User: The target is a 3'-5' exonuclease from Campylobacter: MIKIILDTETNGLFDCSVLSFSALILDDLNNVVDVIDRYYYRDENEEENEQALSINGLYDDVIKQKRINAKYPKHFKDDLEILELVKSADLIICHNVAFDVKHLEKAFNVDLSNIDKYCTMRKTQYLYNATIFKNGEPKFPKLSESLEYCGVNANDIKNKLGLDFHNSLFDVYCTLEIYKYLQK

The starting design is a 68-residue minibinder: MTIKEELESMSDEELAELMEFYAGDPELNDLLEEFEEFIDDEDEGDEERIEYFREYIIEYLVNFLENR

Folding the sequences together gives this model.
């Protein structure tokens, strides 16, 4: 069984380029057997989305630095190795899987509906209850809130990786801790 | 500019396009269907009720998209 924890950072809220992709490949015992951390430029005619970039920091000069040894395509839509990896998954795990899967489907023009999904956001929504929508349902917990619910200190992950929230590699390691907690 | 400010600046049509992008999610499908009925009924709408529903959609989408 191949499980993939993945996270994307994008140049906007929808219908936009993926700027980073990170993934952890898990075995049946939830050990990390491979790590993917890739960075991409936005498509040629796509304008910078300042709202997105102010959050994820992925301006062109940052992407250039992250790609200094890159052996993969400049644009996410052309990185067919990632498409084949995602299609090989028996389970896709994300914090907010609907967001990442739709950006993957748009980028590669594919349908991933036949792959099983596990959303740590949805799985922790009713366990974490800080705030509610107008209709009385619990709001979706942020990655940091779900991590806190699981009793995991985010600083331990930050210190180990030298990274922070809204970096796709950091975010997949946080999601891993939530997933492992929920499997106990 | 926050996600909330960005969404508040969108037209109803732009909001519908955003919701359509994520329409594989059952909750967003239901919200999109209801929202499209409201924008089709603009001549019959209770403006206060329409604005309240638009505010709820934005609240939902902000929270959903903050978890990108």
């Amino acid at each position: 069984m191949i499980k993939i924890i993945l996270d994307t950072e994008t140049n906007g809220l929808f219908d936009c380029s993926v700027l980073s992709f990170s993934a952890l490949i898990l075995d049946d015992l939830n050990n990390v057997v491979d790590v993917i951390d890739r960075y991409y430029y936005r498509d040629e005619n796509e304008e910078e989305n300042e709202q997105a970039l102010s959050i994820n920091g992925l301006y062109d000069d940052v992407i250039k630095q992250k790609r200094i040894n890159a052996k993969y395509p400049k644009h996410f839509k052309d990185d067919l190795e990632i498409l084949e990896l995602v299609k090989s998954a028996d389970l896709i795990i994300c914090h907010n899987v609907a967001f990442d899967v739709k950006h993957l489907e748009k980028a590669f023009n594919v349908d991933l509906s036949n792959i099983d999904k596990y959303c740590t956001m949805r799985k922790t929504q009713y366990l974490y209850n800080a705030t509610i929508f107008k209709n009385g349902e619990p709001k979706f917990p942020k990655l940091s809130e779900s991590l806190e619910y699981c009793g995991v200190n985010a600083n331990d992950i930050k210190n180990k990786l030298g990274l922070d929230f809204h970096n796709s590699l950091f975010d997949v390691y946080c999601t891993l801790e939530i997933y492992k907690y929920l499997q106990k | 500019m926050t996600i909330k400010e960005e969404l508040e600046s969108m037209s109803d049509e732009e909001l519908a396009e955003l919701m359509e992008f994520y329409a594989g999610d059952p909750e967003l499908n239901d919200l999109l269907e209801e929202f499209e009925e409201f924008i089709d009924d603009e001549d019959e709408g209770d403006e206060e009720r329409i604005e309240y529903f638009r505010e709820y959609i934005i609240e939902y989408l902000v929270n959903f998209l903050e978890n990108r």

How does it sit?

Expert: All structures and effects here are computer predictions, not measurements. The binder's I3, E6, L18, F21, Y22 and L65 gather around a largely hydrophobic target patch containing L13, F14 and F99. Binder helix 4 runs along the target loop bearing F133, K134, K139 and F140, while the binder's D25 and E27 form salt bridges with target R122. This design is the initial template, the best so far, on which substitutions are made and judged.

User: In round 1, does E6Q/R68I make this binder stickier to the target?

Expert: No, it is predicted to be less sticky. In helix 1, E6 rests on target L13, whereas Q6 meets target Q51. At the binder's tail, I68 lies against target F99 as R68 does, but binder L65 loses its hold on that ring. This round alone cannot separate the two substitutions.

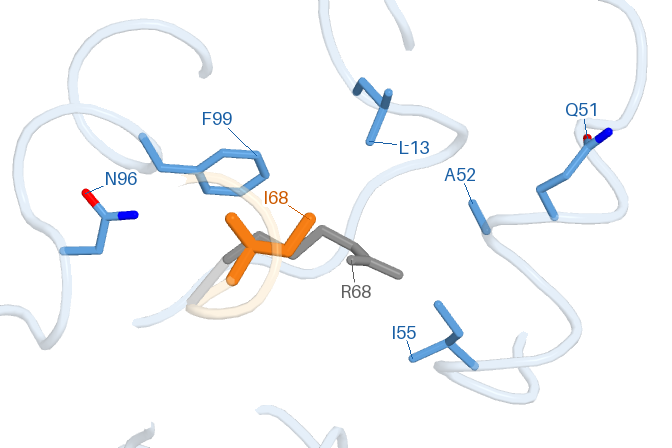
R68I near target F99, with the old side chain in gray, the new one in orange and target residues in blue. Dashes in these pictures mark polar contacts in a single prediction; the description keeps to bonds found in a majority of the models.

User: For round 2, rate E6Q alone as positive, negative or null for affinity.

Expert: Null, most likely. Q6 again trades target L13 for Q51, and binder N67 gains a hydrogen bond to the backbone of target F140. That points to R68I, alone or in combination, as the likely problem in round 1.

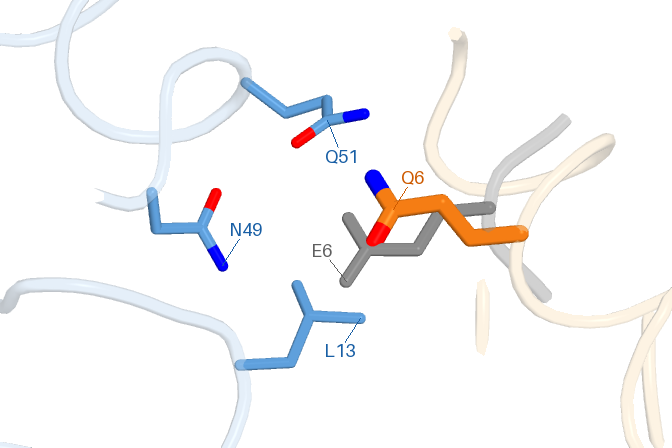
E6Q with target L13, N49 and Q51.

User: Is round 3's F64H/L65F predicted to strengthen or weaken binding?

Expert: Predicted to weaken it. In helix 4, F64 sits against target N96, A98 and F140. The more polar H64 instead hydrogen-bonds to target D7, D100 and the T8 backbone, while the bulkier F65 keeps target L13 and F99 and reaches G12, A52 and I55. The binder shifts, and its E55 loses a salt bridge to target K134, though its E51 gains one. New contacts need not add up to a better fit.

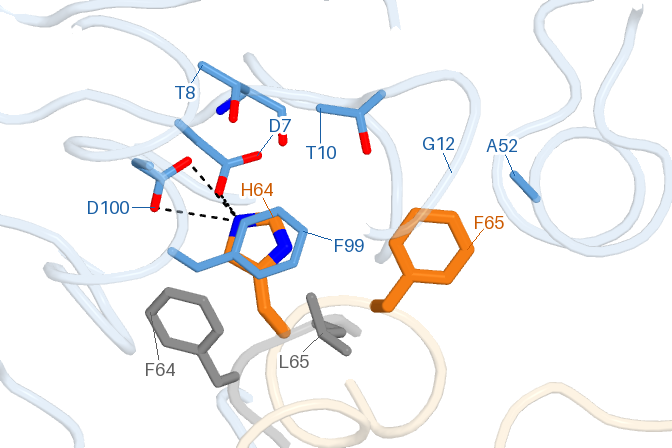
F64H/L65F near target D7, F99 and D100, with the old binder laid onto the new pose.

User: Evaluate F64K/E66K in round 4: better binder, worse binder or equivalent?

Expert: A far worse binder, by prediction. The variant has no reliable placement, so its contacts are unknown. Lysine replaces both the well-packed F64 and E66, which only grazes target K142. Positive charge in a partly hydrophobic site, near a target lysine, is a plausible cause.

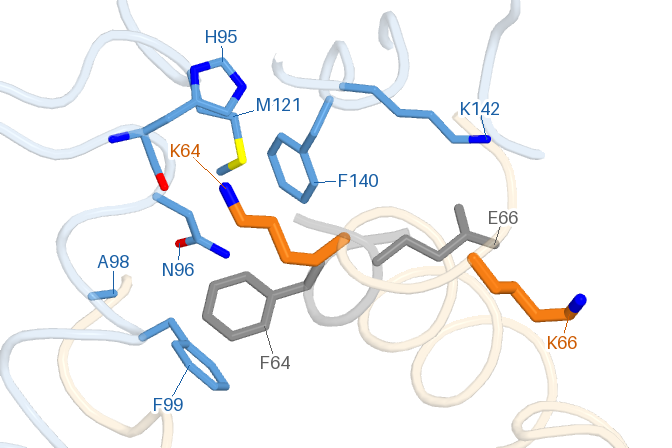
F64K/E66K laid onto the template's pose, near target N96, F140 and K142.

User: Where does F21T land relative to the template in round 5?

Expert: Far below it in predicted binding. From helix 2, the F21 ring spans target F14, D15, K102, H103 and K106. T21 reaches only K102, and neighbouring binder Y22 loses its hydrogen bond to target H103. Threonine seems too small to cover this surface.

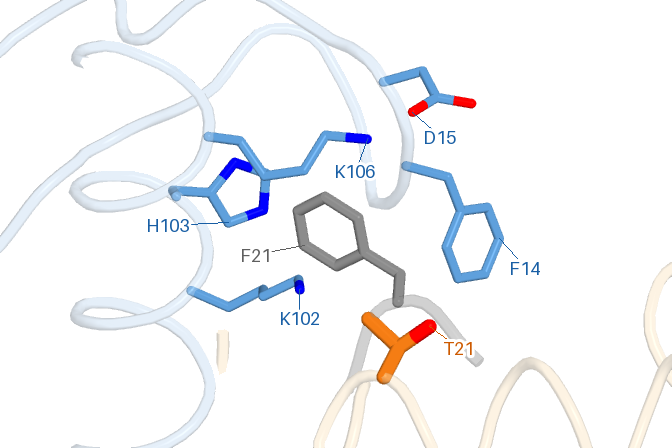
F21T with target F14, D15, K102, H103 and K106.

User: Round 6, true or false: E6W would boost affinity for the target.

Expert: False; predicted affinity stays level. W6 leans on target L13 just as E6 does, so a large hydrophobic ring apparently adds little here.

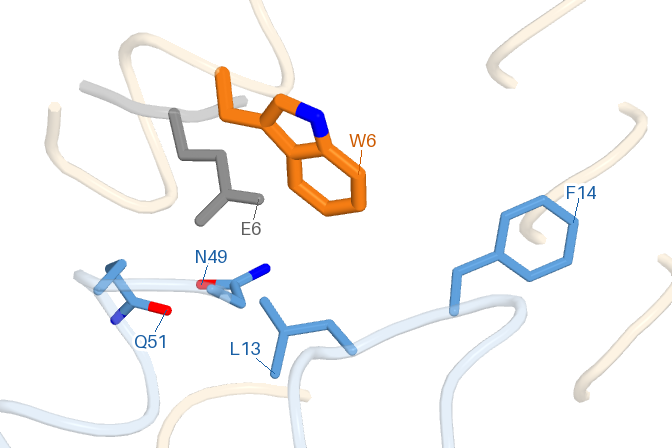
E6W beside target L13 and F14.

User: Does E6Y/F64A make the binder stickier in round 7?

Expert: No, about equally sticky in the prediction. Y6 leaves target L13 and just brushes Q51. A64 gives up target N96, A98 and F140 for F99. The binder shifts, losing the salt bridge from its D25 to target R122, while its I3 and Y52 pick up target Q51 and F133. Those new contacts may compensate; at least in this pairing, the ring at 64 is dispensable.

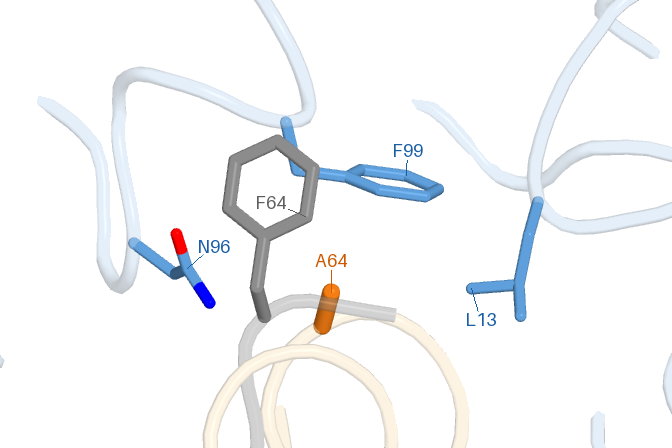
F64A near target L13, N96 and F99, with the old binder laid onto the new pose.

User: Rate round 8's E6D/E27R for affinity.

Expert: Negative, most likely. D6 leaves target L13 and scarcely reaches Q51. In helix 3, R27 loses the salt bridge E27 makes with target R122 and only skims target N135 and E137. Since position 6 tolerates other changes, the charge reversal is the likelier cause, though it is not tested alone.

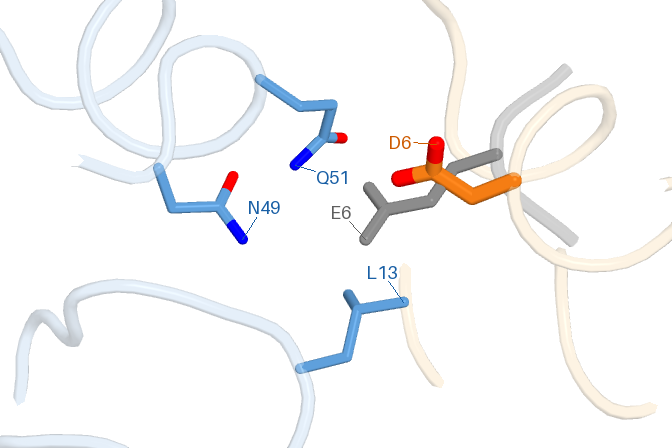
E6D with target L13, N49 and Q51.

User: In round 9, is Y52L predicted to strengthen or weaken binding?

Expert: Neither; predicted binding stays about the same. Y52, in helix 4, lies against target K134, while L52 has no lasting target contact. That packing appears to contribute little.

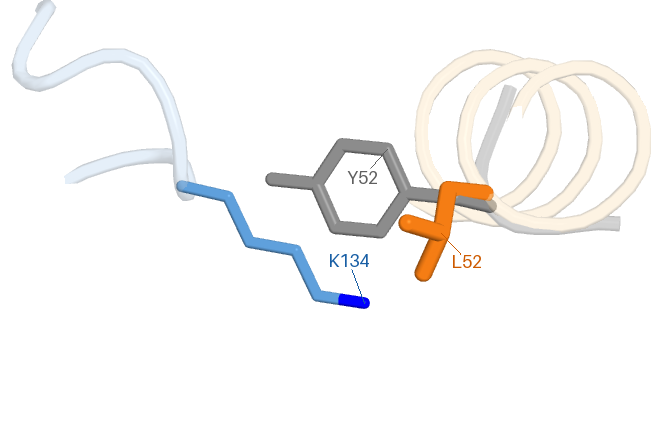
Y52L beside target K134.

User: For round 10, is E17I/F21A better, worse or equivalent?

Expert: Predicted to be far worse. In helix 2, E17 hardly meets target F14, and I17 makes no consistent contact. A21 loses all the ring's packing, leaving just a hydrogen bond from its backbone to target K102. Together with F21T, this suggests that position 21 needs a large side chain.

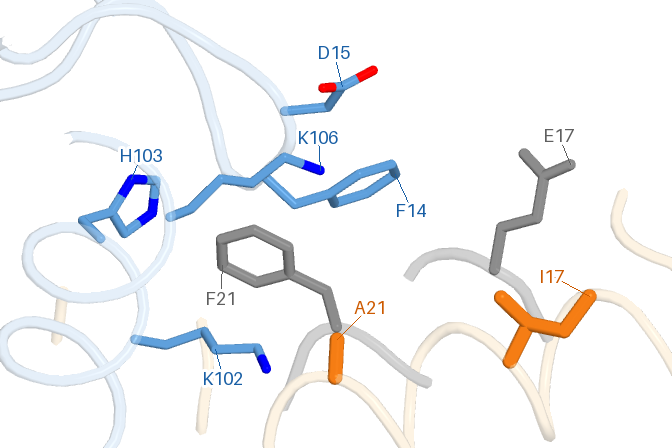
F21A and E17I with target F14, D15, K102, H103 and K106.

User: Where does N63S/R68S land in round 11?

Expert: Above the template in predicted binding, so it becomes the new template. In helix 4, S63 keeps N63's contact with target F133 and its hydrogen bond to the F140 backbone, but sheds the packing against K139 and F140. S68 stays on target F99, and binder N67 gains a hydrogen bond to the backbone of target L143. Small polar residues may let the tail settle better, but neither substitution can take the credit alone.

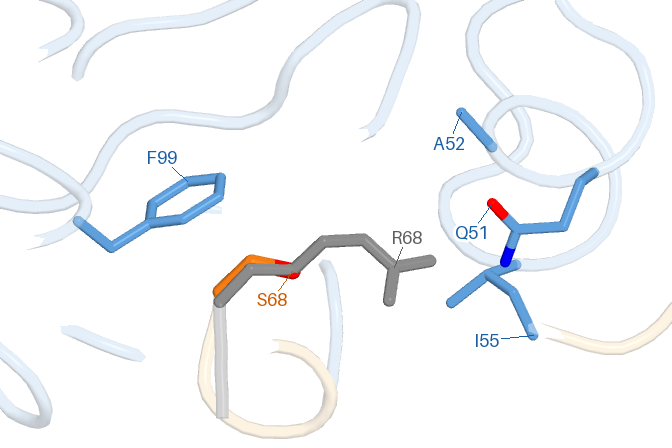
R68S near target Q51, A52, I55 and F99.

User: Round 12, true or false: E59D would raise affinity.

Expert: False; it is expected to stay level. E59, in helix 4, touches target F133 and K139, hydrogen-bonds to the K134 backbone and forms a salt bridge with K139. The shorter D59 retains only the salt bridge, suggesting that charge is what counts here.

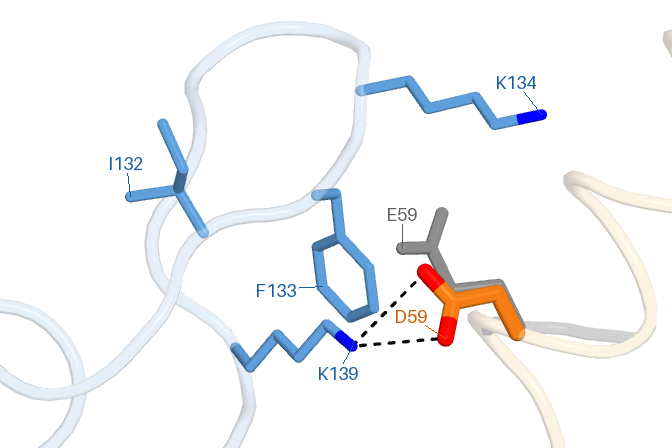
E59D with target F133, K134 and K139.

User: Does round 13's E14D/Y22L make the binder stickier?

Expert: No, it is predicted to be far less sticky. In helix 2, binder position 14 only grazes target F14 with either acid. Y22, however, nestles against target F14, F99 and K102 and hydrogen-bonds to H103 and the L13 backbone. L22, with neither ring nor hydroxyl, merely brushes F99 and K102, making it the probable cause.

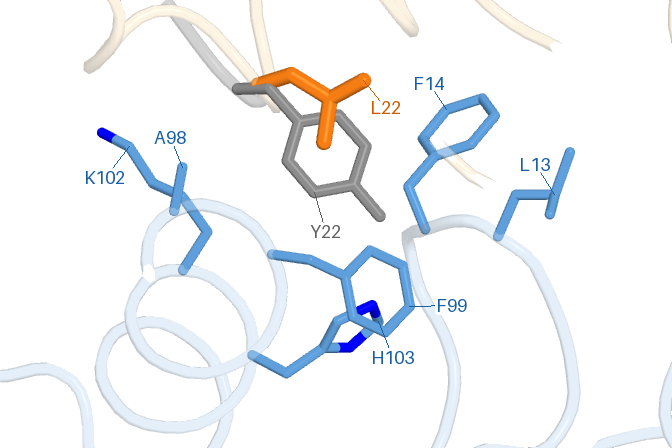
Y22L with target L13, F14, F99, K102 and H103.

User: How would you rate E6S/F21Y in round 14?

Expert: Most likely null for affinity. S6 lets go of target L13. Y21 keeps most of the phenylalanine's packing, losing target H103 but adding a hydrogen bond to the backbone of target D15. Either aromatic ring seems to serve.

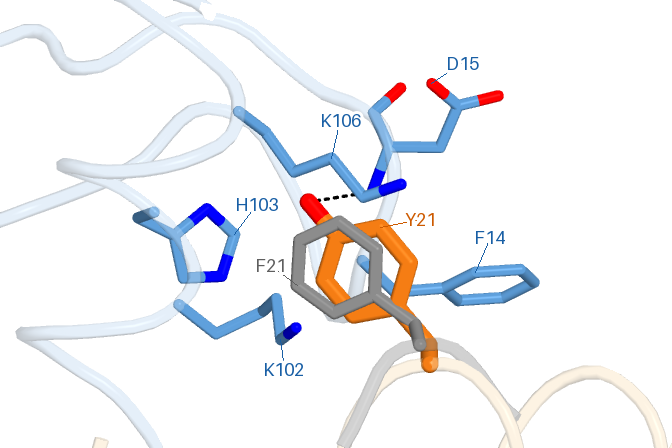
F21Y with target F14, D15, K102, H103 and K106.

User: Is F21Y/E59M predicted to strengthen or weaken binding in round 15?

Expert: Predicted to weaken it. Y21 keeps all the ring's partners and again bonds to the target D15 backbone. Uncharged M59 loses the salt bridge to target K139 and the hydrogen bond to the K134 backbone, barely reaching F133. Given rounds 12 and 14, the missing charge is the likeliest explanation.

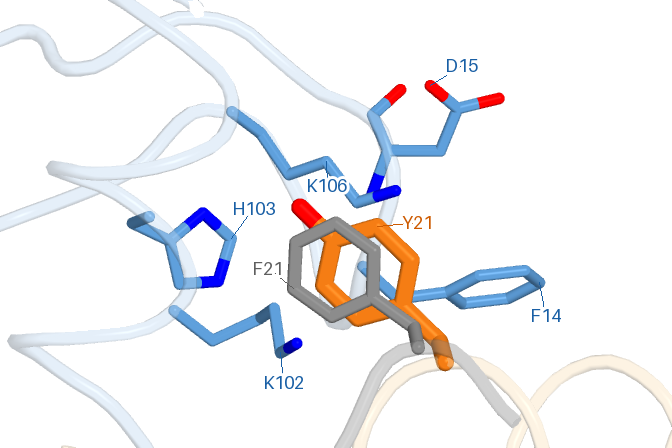
F21Y beside target F14, D15, K102, H103 and K106.

User: Evaluate G24A in round 16.

Expert: A better binder, by prediction, and the new template. G24, in the loop after helix 2, just skims target K102, and A24 has no stable target contact, so its contacts do not explain the gain. Alanine might stiffen the loop between binder Y22 and D25, but that is conjecture.

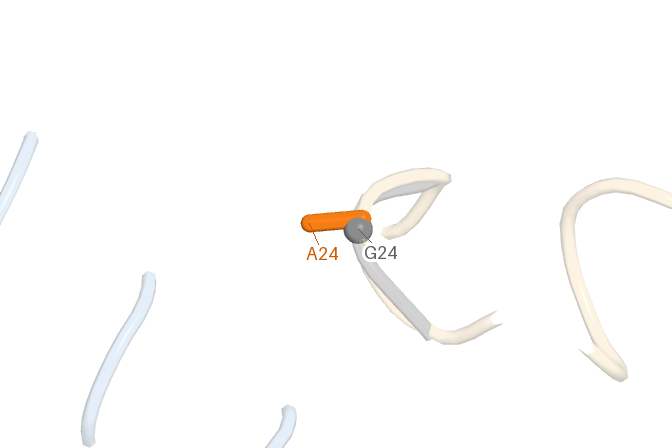
G24A, with no target residue close enough to be drawn.

User: Which design is best overall?

Expert: The one carrying G24A/N63S/R68S, which has a confidently modelled interface and is predicted to bind far better than the start: MTIKEELESMSDEELAELMEFYAADPELNDLLEEFEEFIDDEDEGDEERIEYFREYIIEYLVSFLENS

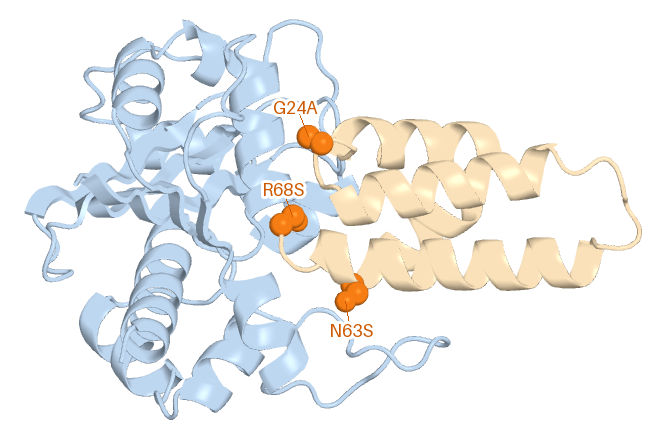
The final complex, with the target in pale blue, the binder in pale orange and side chains that differ from the start as orange spheres.

User: What does this target want from a binder?

Expert: Above all, the predictions favor aromatic side chains in helix 2: phenylalanine or tyrosine at binder position 21, covering target F14, K102 and K106, and tyrosine at 22, packing on target F99 and bonding to H103 and the L13 backbone. They also appear to favor acids at 27 and 59, facing target R122 and K139. Serines at 63 and 68 help as a pair, alanine beats glycine at 24, and positions 6 and 52 are forgiving.

The predictions argue against shrinking 21 and, less directly, against leucine at 22, isoleucine at 68 or losing either acid. F64 and L65 are best kept: F64A is tolerated alongside E6Y, but F64H/L65F and especially F64K/E66K are predicted to weaken binding.